# Side-chain swaps in a minibinder against a Streptomyces barstar-domain protein

The target is a barstar (barnase inhibitor) domain-containing protein from Streptomyces.

Target sequence: MNLEPGLTVIRPDGADEAIKAAAAEGRPLYQFATDDQAGSEALFCAVRSALPLDPPVVGSSSWDALSDSLWEGIHSKNHGRVAILWTDATTFADESPEDYRMAIAVLKGVAEALSDETATVGRPTDVCIYVGRSDNPVR

Starting binder: MTLLDIIEVVRRVFADNPKAKAAGEAILNRLLAEGVQLGRLMAYEDDDGSHHMRVFYLQNGEPKSIRARYPKQ

Computed backbone of the complex, before any changes:
């Protein structure tokens, strides 16, 4: 599996391959899981301990605060290349589709902004995001 | 893209917090006067009503940022 920049939705059983691909590249990998939980609180709880946030997003469920914090947390570490894996978002997406769309928008927007030479003033980071989700939409 | 466009973002996001608006505009106007190359600007209102701004910029070849938090009015 070759890691691609930006956000890609994969089958949940593809998570192990993504983990192995990141390790083979020596690319830092941040994993988080929402398991059988849904809603914004579950997302924020999962990411606080797993993603590089600066400042920590404690006591807030603001998507803008998460976007700001995650961007800085990745940018300040200056790895040049990172990966993020949401191991299985199926239950989250099915039970809280609006919060799922917001979480995806934050992750995607952070990756796009980190790849931007202007926004980063010459220090971009190549961010590969994989979101495990079963049940491709059919018709 | 221009600094004027960036100042308009701060005016809009901080509209309900006059102290934050004035302080954020002052920071951005200072950067304009220094002629720095602006990067990412983030401005938002948090759940507790506080207003936040972060601006990334390049000064003399060095990446820098200013982070500011303004309590609820």

All structures and outcomes here are computed rather than measured, so read every effect on binding as a prediction.

## 1. Arg40 to Tyr, Ser65 to Lys, Arg67 to Tyr

Binder Arg40, on the first strand, rests against target Trp71 and Ala119 and shares a backbone hydrogen bond with Ala119. On the third strand, Ser65 has no lasting contact and Arg67 grazes target Pro55. Against the starting design, predicted binding is much stronger.

Tyr40 keeps the old contacts and adds a hydrogen bond to target Asp68. Lys65 forms a salt bridge with target Glu72, and Tyr67 settles against target Pro55. Any of these could contribute, and all three swaps carry forward as the running best.

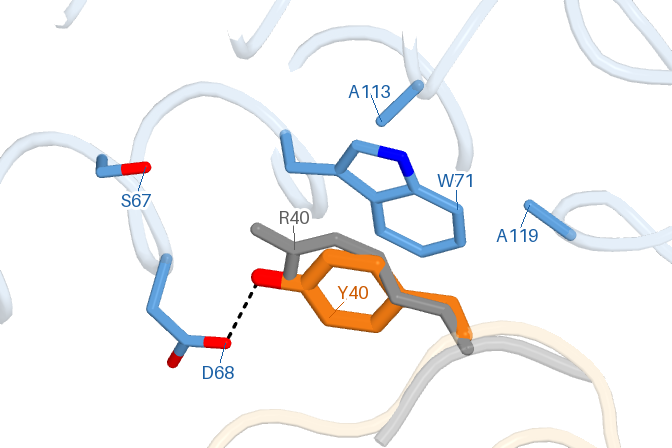
Arg40 to Tyr near target Asp68, Trp71 and Ala119, with the old side chain gray, the new one orange and target residues blue. Throughout, dashed lines are the polar contacts of just the one model drawn; the text counts only contacts that most of the models share.

## 2. Leu41 to Phe

Binder Leu41 lies on the first strand without consistently touching the target. The predicted change in binding is an increase, and Phe41 is kept.

Phe41 makes no regular contact either, although binder Phe56 now reaches target Glu72. The ring may adjust the binder's internal packing, but its contacts don't explain the gain.

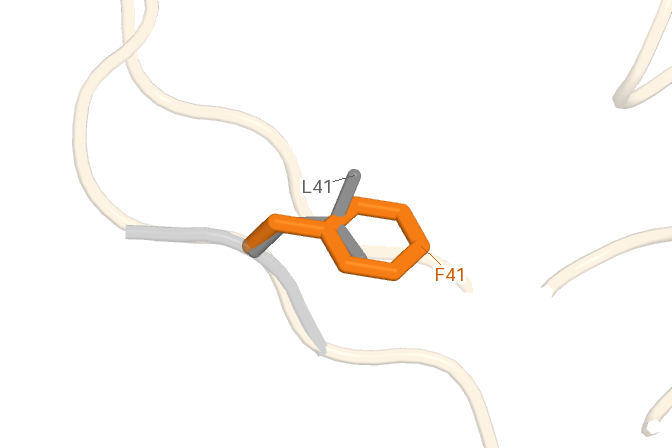
Leu41 to Phe, with no target residue close enough to draw.

## 3. Asp46 to His, Asp47 to Leu, Lys65 to Glu

Binder Asp46, on the first strand, hydrogen-bonds to target Ser60, and the loop residue Asp47 to the backbone of target Ser61. Lys65 pairs with target Glu72. This variant is likely a large setback and is dropped.

The model cannot place it reliably on the target. Leucine's side chain cannot hydrogen-bond, and Glu65 would face a like charge, but the blame can't be divided among the swaps.

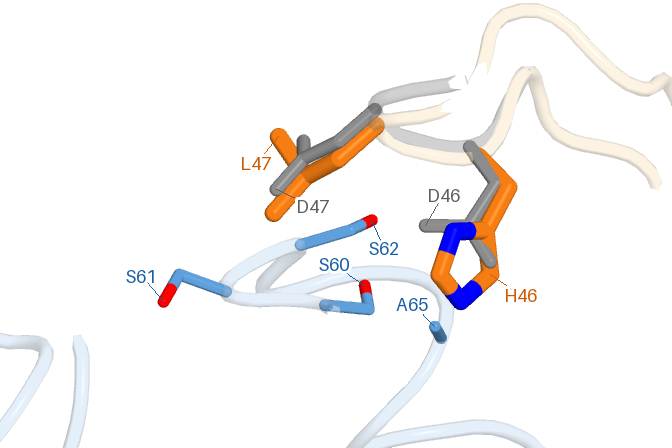
Asp46 to His and Asp47 to Leu, overlaid on the earlier design's pose near target Ser60, Ser61 and Ser62.

## 4. Phe56 to Trp, Pro63 to Met, Lys65 to Tyr

Binder Phe56, on the second strand, contacts target Trp71, Glu72, His75 and Val121. On the third, Pro63 touches target Val121 and Lys65 has its salt bridge. These swaps probably leave the binder holding on about as tightly, so none is kept.

Trp56 gains a hydrogen bond to target Glu72 but loses Val121. Met63 reaches target Arg123 as well as Val121, while Tyr65 only brushes Glu72. Gains and losses may cancel.

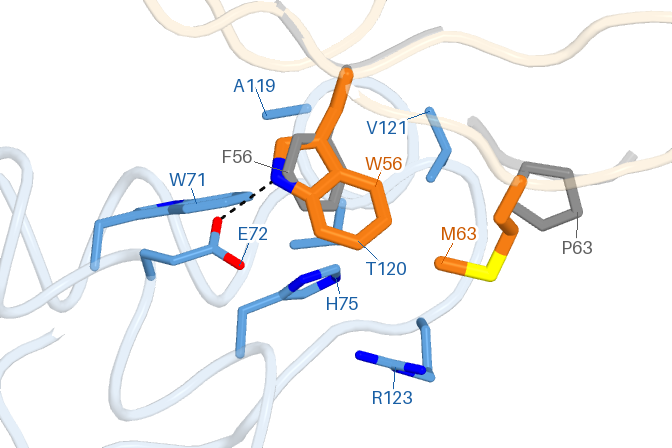
Phe56 to Trp and Pro63 to Met near target Trp71, Glu72, His75, Val121 and Arg123.

## 5. Arg54 to Glu

Binder Arg54, on the second strand, forms salt bridges with target Asp68 and Glu72 and hydrogen-bonds to the backbone of target Asp54. Compared with the running best, modeled binding is far weaker.

No dependable binding arrangement emerges. A carboxylate would presumably be repelled by the acids that arginine paired with.

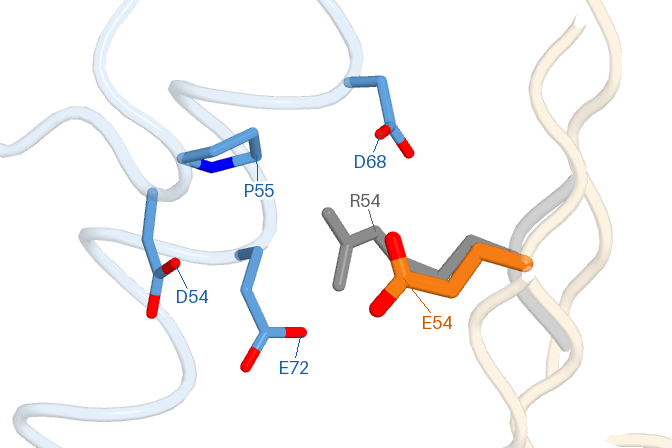
Arg54 to Glu, overlaid on the earlier design's pose near target Asp54, Asp68 and Glu72.

## 6. Tyr44 to Arg

Binder Tyr44, on the first strand, lies across Asp64, Ala65 and Asp68 of a target helix. The computed effect is a large decrease in binding.

The variant's placement is too uncertain to read contacts from. A flat ring may cover the helix at the small Ala65 better than a flexible, charged chain can.

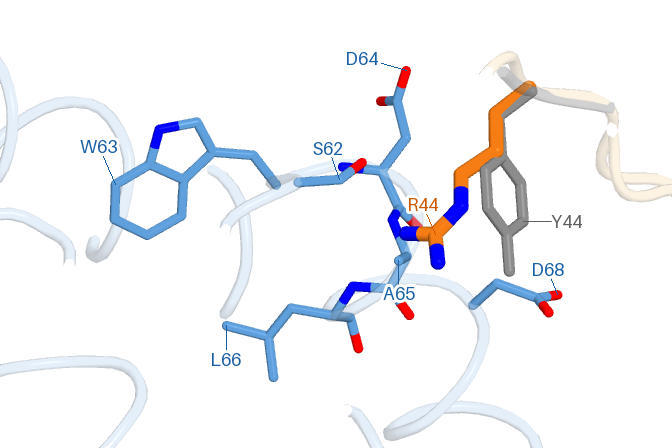
Tyr44 to Arg, overlaid on the earlier design's pose near target Asp64, Ala65 and Asp68.

## 7. Arg54 to Ile

The running best still has Arg54 bridging target Asp68 and Glu72. Isoleucine is likely a major setback.

Again the model settles on no clear complex. Since a neutral side chain also fares badly, avoiding repulsion seems insufficient, and arginine's own interactions probably matter.

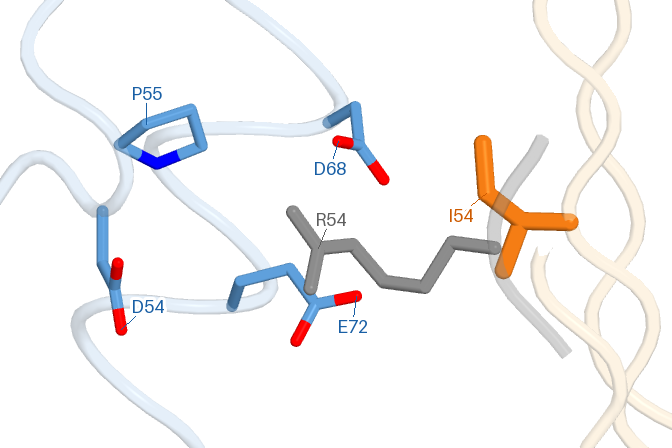
Arg54 to Ile near target Asp54, Pro55, Asp68 and Glu72.

## 8. Phe56 to Val

Binder Phe56 sits against target Trp71, Glu72, His75 and Val121. Valine is expected to make the binder hold more tightly, and it joins the running best.

Val56 keeps only the hydrophobic partners, Trp71 and Val121. Binder Lys65 now lies along target Glu72 and hydrogen-bonds to target His75. Removing the ring plausibly gives lysine room to engage these polar residues.

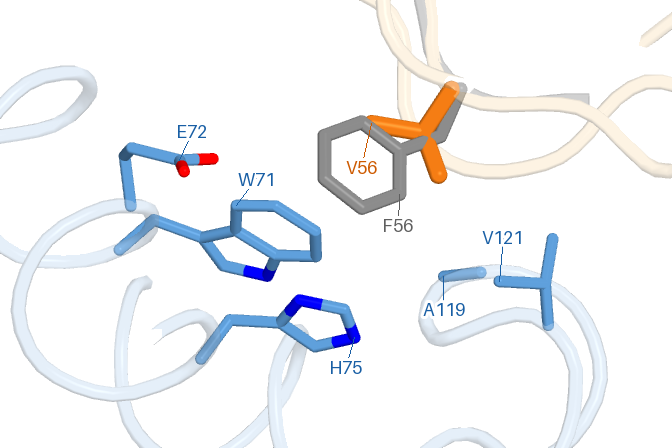
Phe56 to Val near target Trp71, Glu72, His75 and Val121.

## 9. Asp46 to Ser

Binder Asp46 hydrogen-bonds to Ser60 in a target loop. Next to the running best, predicted binding is about equivalent, and Asp46 stays.

Ser46 bonds to the same partner, suggesting that a small polar group suffices without the charge.

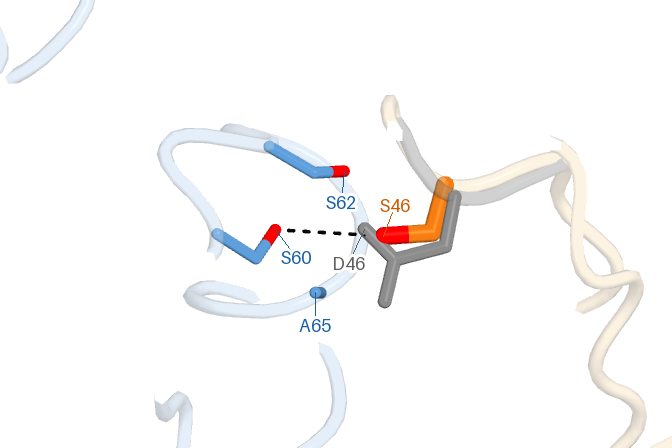
Asp46 to Ser near target Ser60, Ser62 and Ala65.

## 10. Tyr44 to Arg, with Val56 in place

Binder Tyr44 still covers target Asp64, Ala65 and Asp68. Predicted binding drops sharply with this swap.

Arg44 touches Asp64 and Ala65 and forms a salt bridge with Asp68, but binder Asp46 loses its bond to target Ser60. The new charge pair apparently cannot make up for losing the ring and that bond.

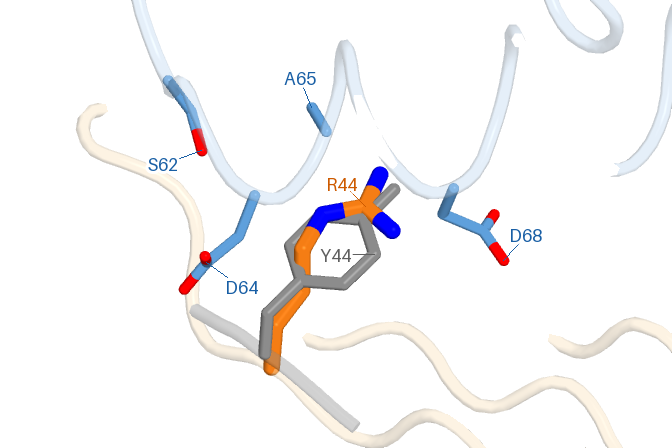
Tyr44 to Arg near target Ser62, Asp64, Ala65 and Asp68.

## 11. Met42 to Arg

Binder Met42, on the first strand, leans on target Asp64 and Asp68. The swap is likely a wash, so methionine remains.

Arg42 forms a salt bridge with Asp64 and still touches Asp68. The cost of stripping water from the charges may offset their attraction.

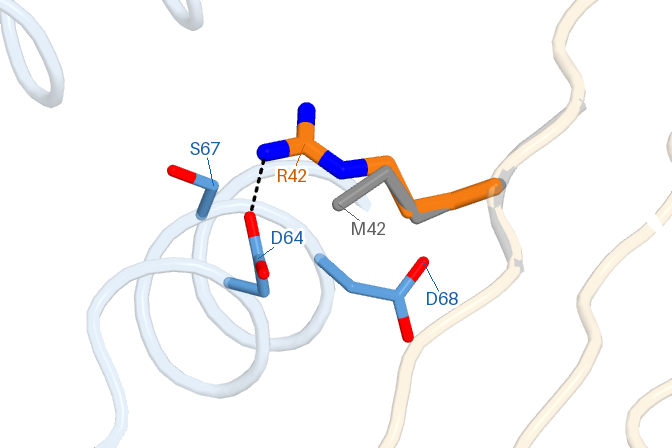
Met42 to Arg near target Asp64, Ser67 and Asp68.

## 12. Ala26 to Glu

Ala26, in the binder's second helix, has no persistent target contact. The variant is expected to bind about as tightly and is not adopted.

Glu26 also stays off the target, which probably explains the indifference.

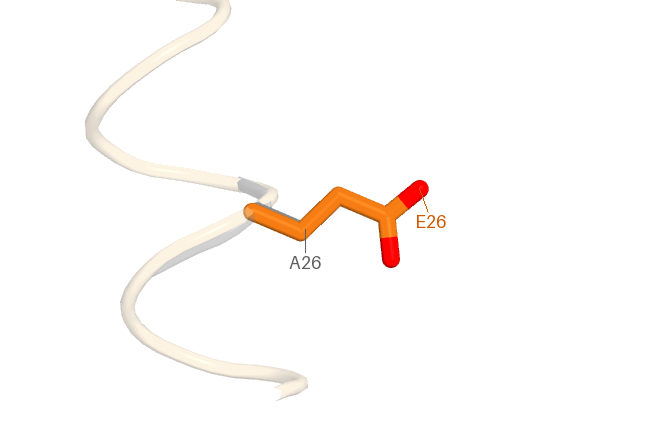
Ala26 to Glu, with no target residue near enough to show.

## 13. Arg54 to Tyr

Binder Arg54 links target Asp68, Glu72 and the Asp54 backbone. Relative to the running best, computed binding is much weaker.

Tyr54 touches only Asp68. Elsewhere, binder Tyr40 loses its packing against target Ala119, Met42 leaves target Asp64, and Lys65 loses its hydrogen bond to target His75. Arginine may therefore help seat the whole sheet.

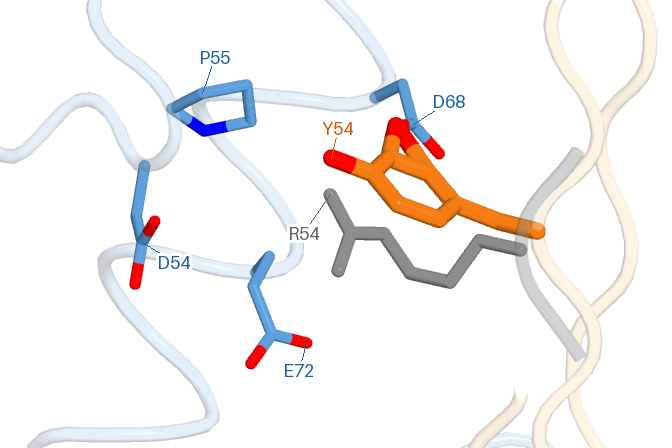
Arg54 to Tyr near target Asp54, Pro55, Asp68 and Glu72.

## 14. Leu38 to Gln, Met42 to His, Arg54 to His

Binder Leu38, on the first strand, skims target Thr118. Met42 contacts target Asp64 and Asp68, and Arg54 pairs with target Asp68 and Glu72. The prediction is a large decrease in binding.

Gln38 rests on Thr118, His42 hydrogen-bonds to Asp64 and Asp68, and His54 to Asp68 and Glu72. However, binder Tyr40, Pro63 and Lys65 lose packing against target Ala119, Val121 and Glu72, respectively. Histidine is shorter than arginine and mostly neutral, so the missing salt bridges are a plausible cause, though this variant doesn't isolate that swap.

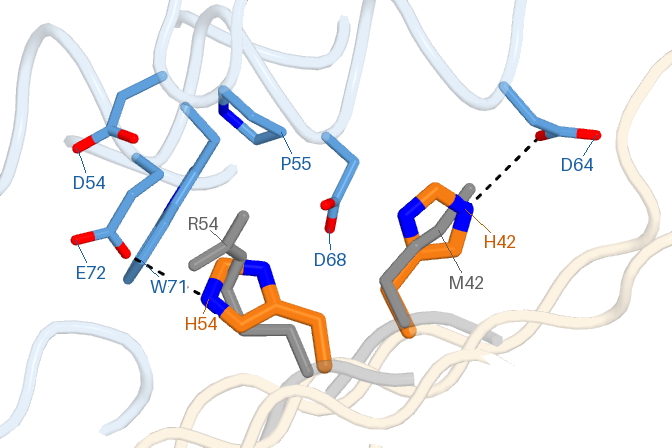
Arg54 to His and Met42 to His near target Asp64, Asp68, Trp71 and Glu72.

## 15. Glu45 to Asp

Binder Glu45, on the first strand, makes glancing contact with target Ser62. The swap likely makes little difference, and Glu45 stays.

Asp45 keeps both the charge and the marginal contact, so the target probably sees much the same surface.

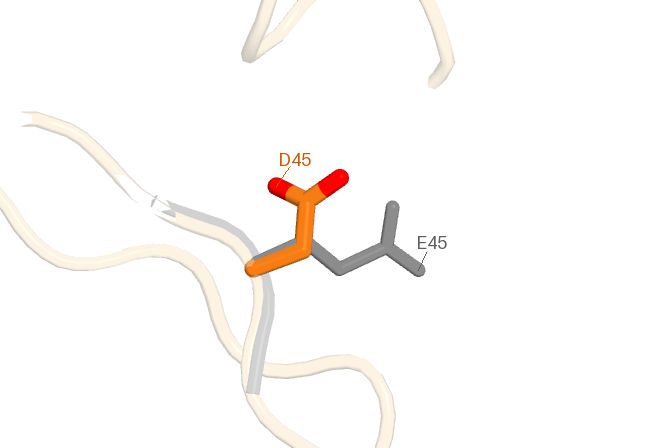
Glu45 to Asp, with no target residue within drawing range.

## 16. Tyr44 to Lys

Binder Tyr44 spans target Asp64, Ala65 and Asp68. Lysine is predicted to leave the binder holding far less tightly.

The modeled complex is too uncertain to interpret. As with arginine, the result suggests that ring packing matters more here than matching the nearby negative charge.

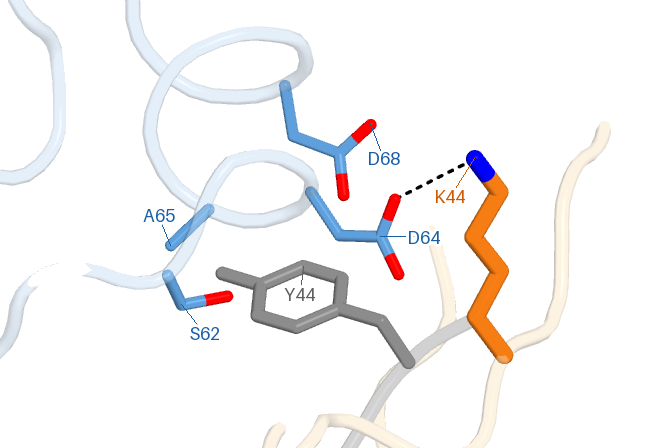
Tyr44 to Lys near target Asp64, Ala65 and Asp68.

## What the target wants from a binder

The best design is variant 8, predicted to bind far better than the start. It carries Arg40 to Tyr, Leu41 to Phe, Phe56 to Val, Ser65 to Lys and Arg67 to Tyr.

Final binder: MTLLDIIEVVRRVFADNPKAKAAGEAILNRLLAEGVQLGYFMAYEDDDGSHHMRVVYLQNGEPKKIYARYPKQ

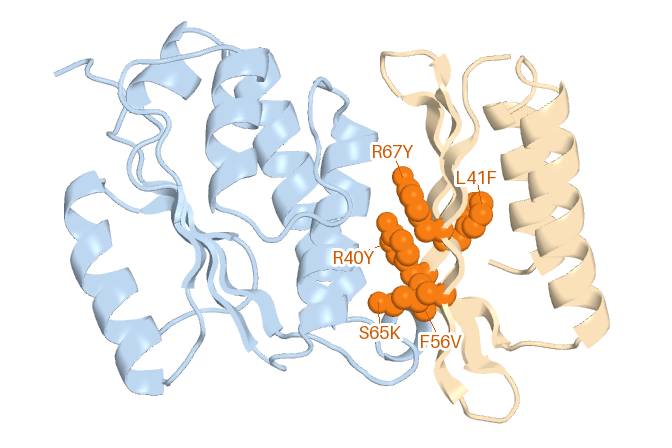
The final complex, with the target pale blue, the binder pale orange and side chains that differ from the start as orange spheres.

The predictions favor a long, positive side chain at binder position 54, where arginine spans target Asp68 and Glu72, and a ring at 44, where tyrosine covers target Asp64, Ala65 and Asp68. At 56 they prefer a compact hydrophobic residue against target Trp71 and Val121, with binder Lys65 reaching target Glu72 and His75. Binder Tyr40, Lys65 and Tyr67 are favored as a group, and Phe41 seems to help indirectly.

Binder position 42 accepts Met or Arg, and 46 accepts Asp or Ser. The predictions argue against replacing Arg54, or combining His46, Leu47 and Glu65. They also disfavor trading Tyr44 for a positive side chain, however acidic the surface opposite it looks.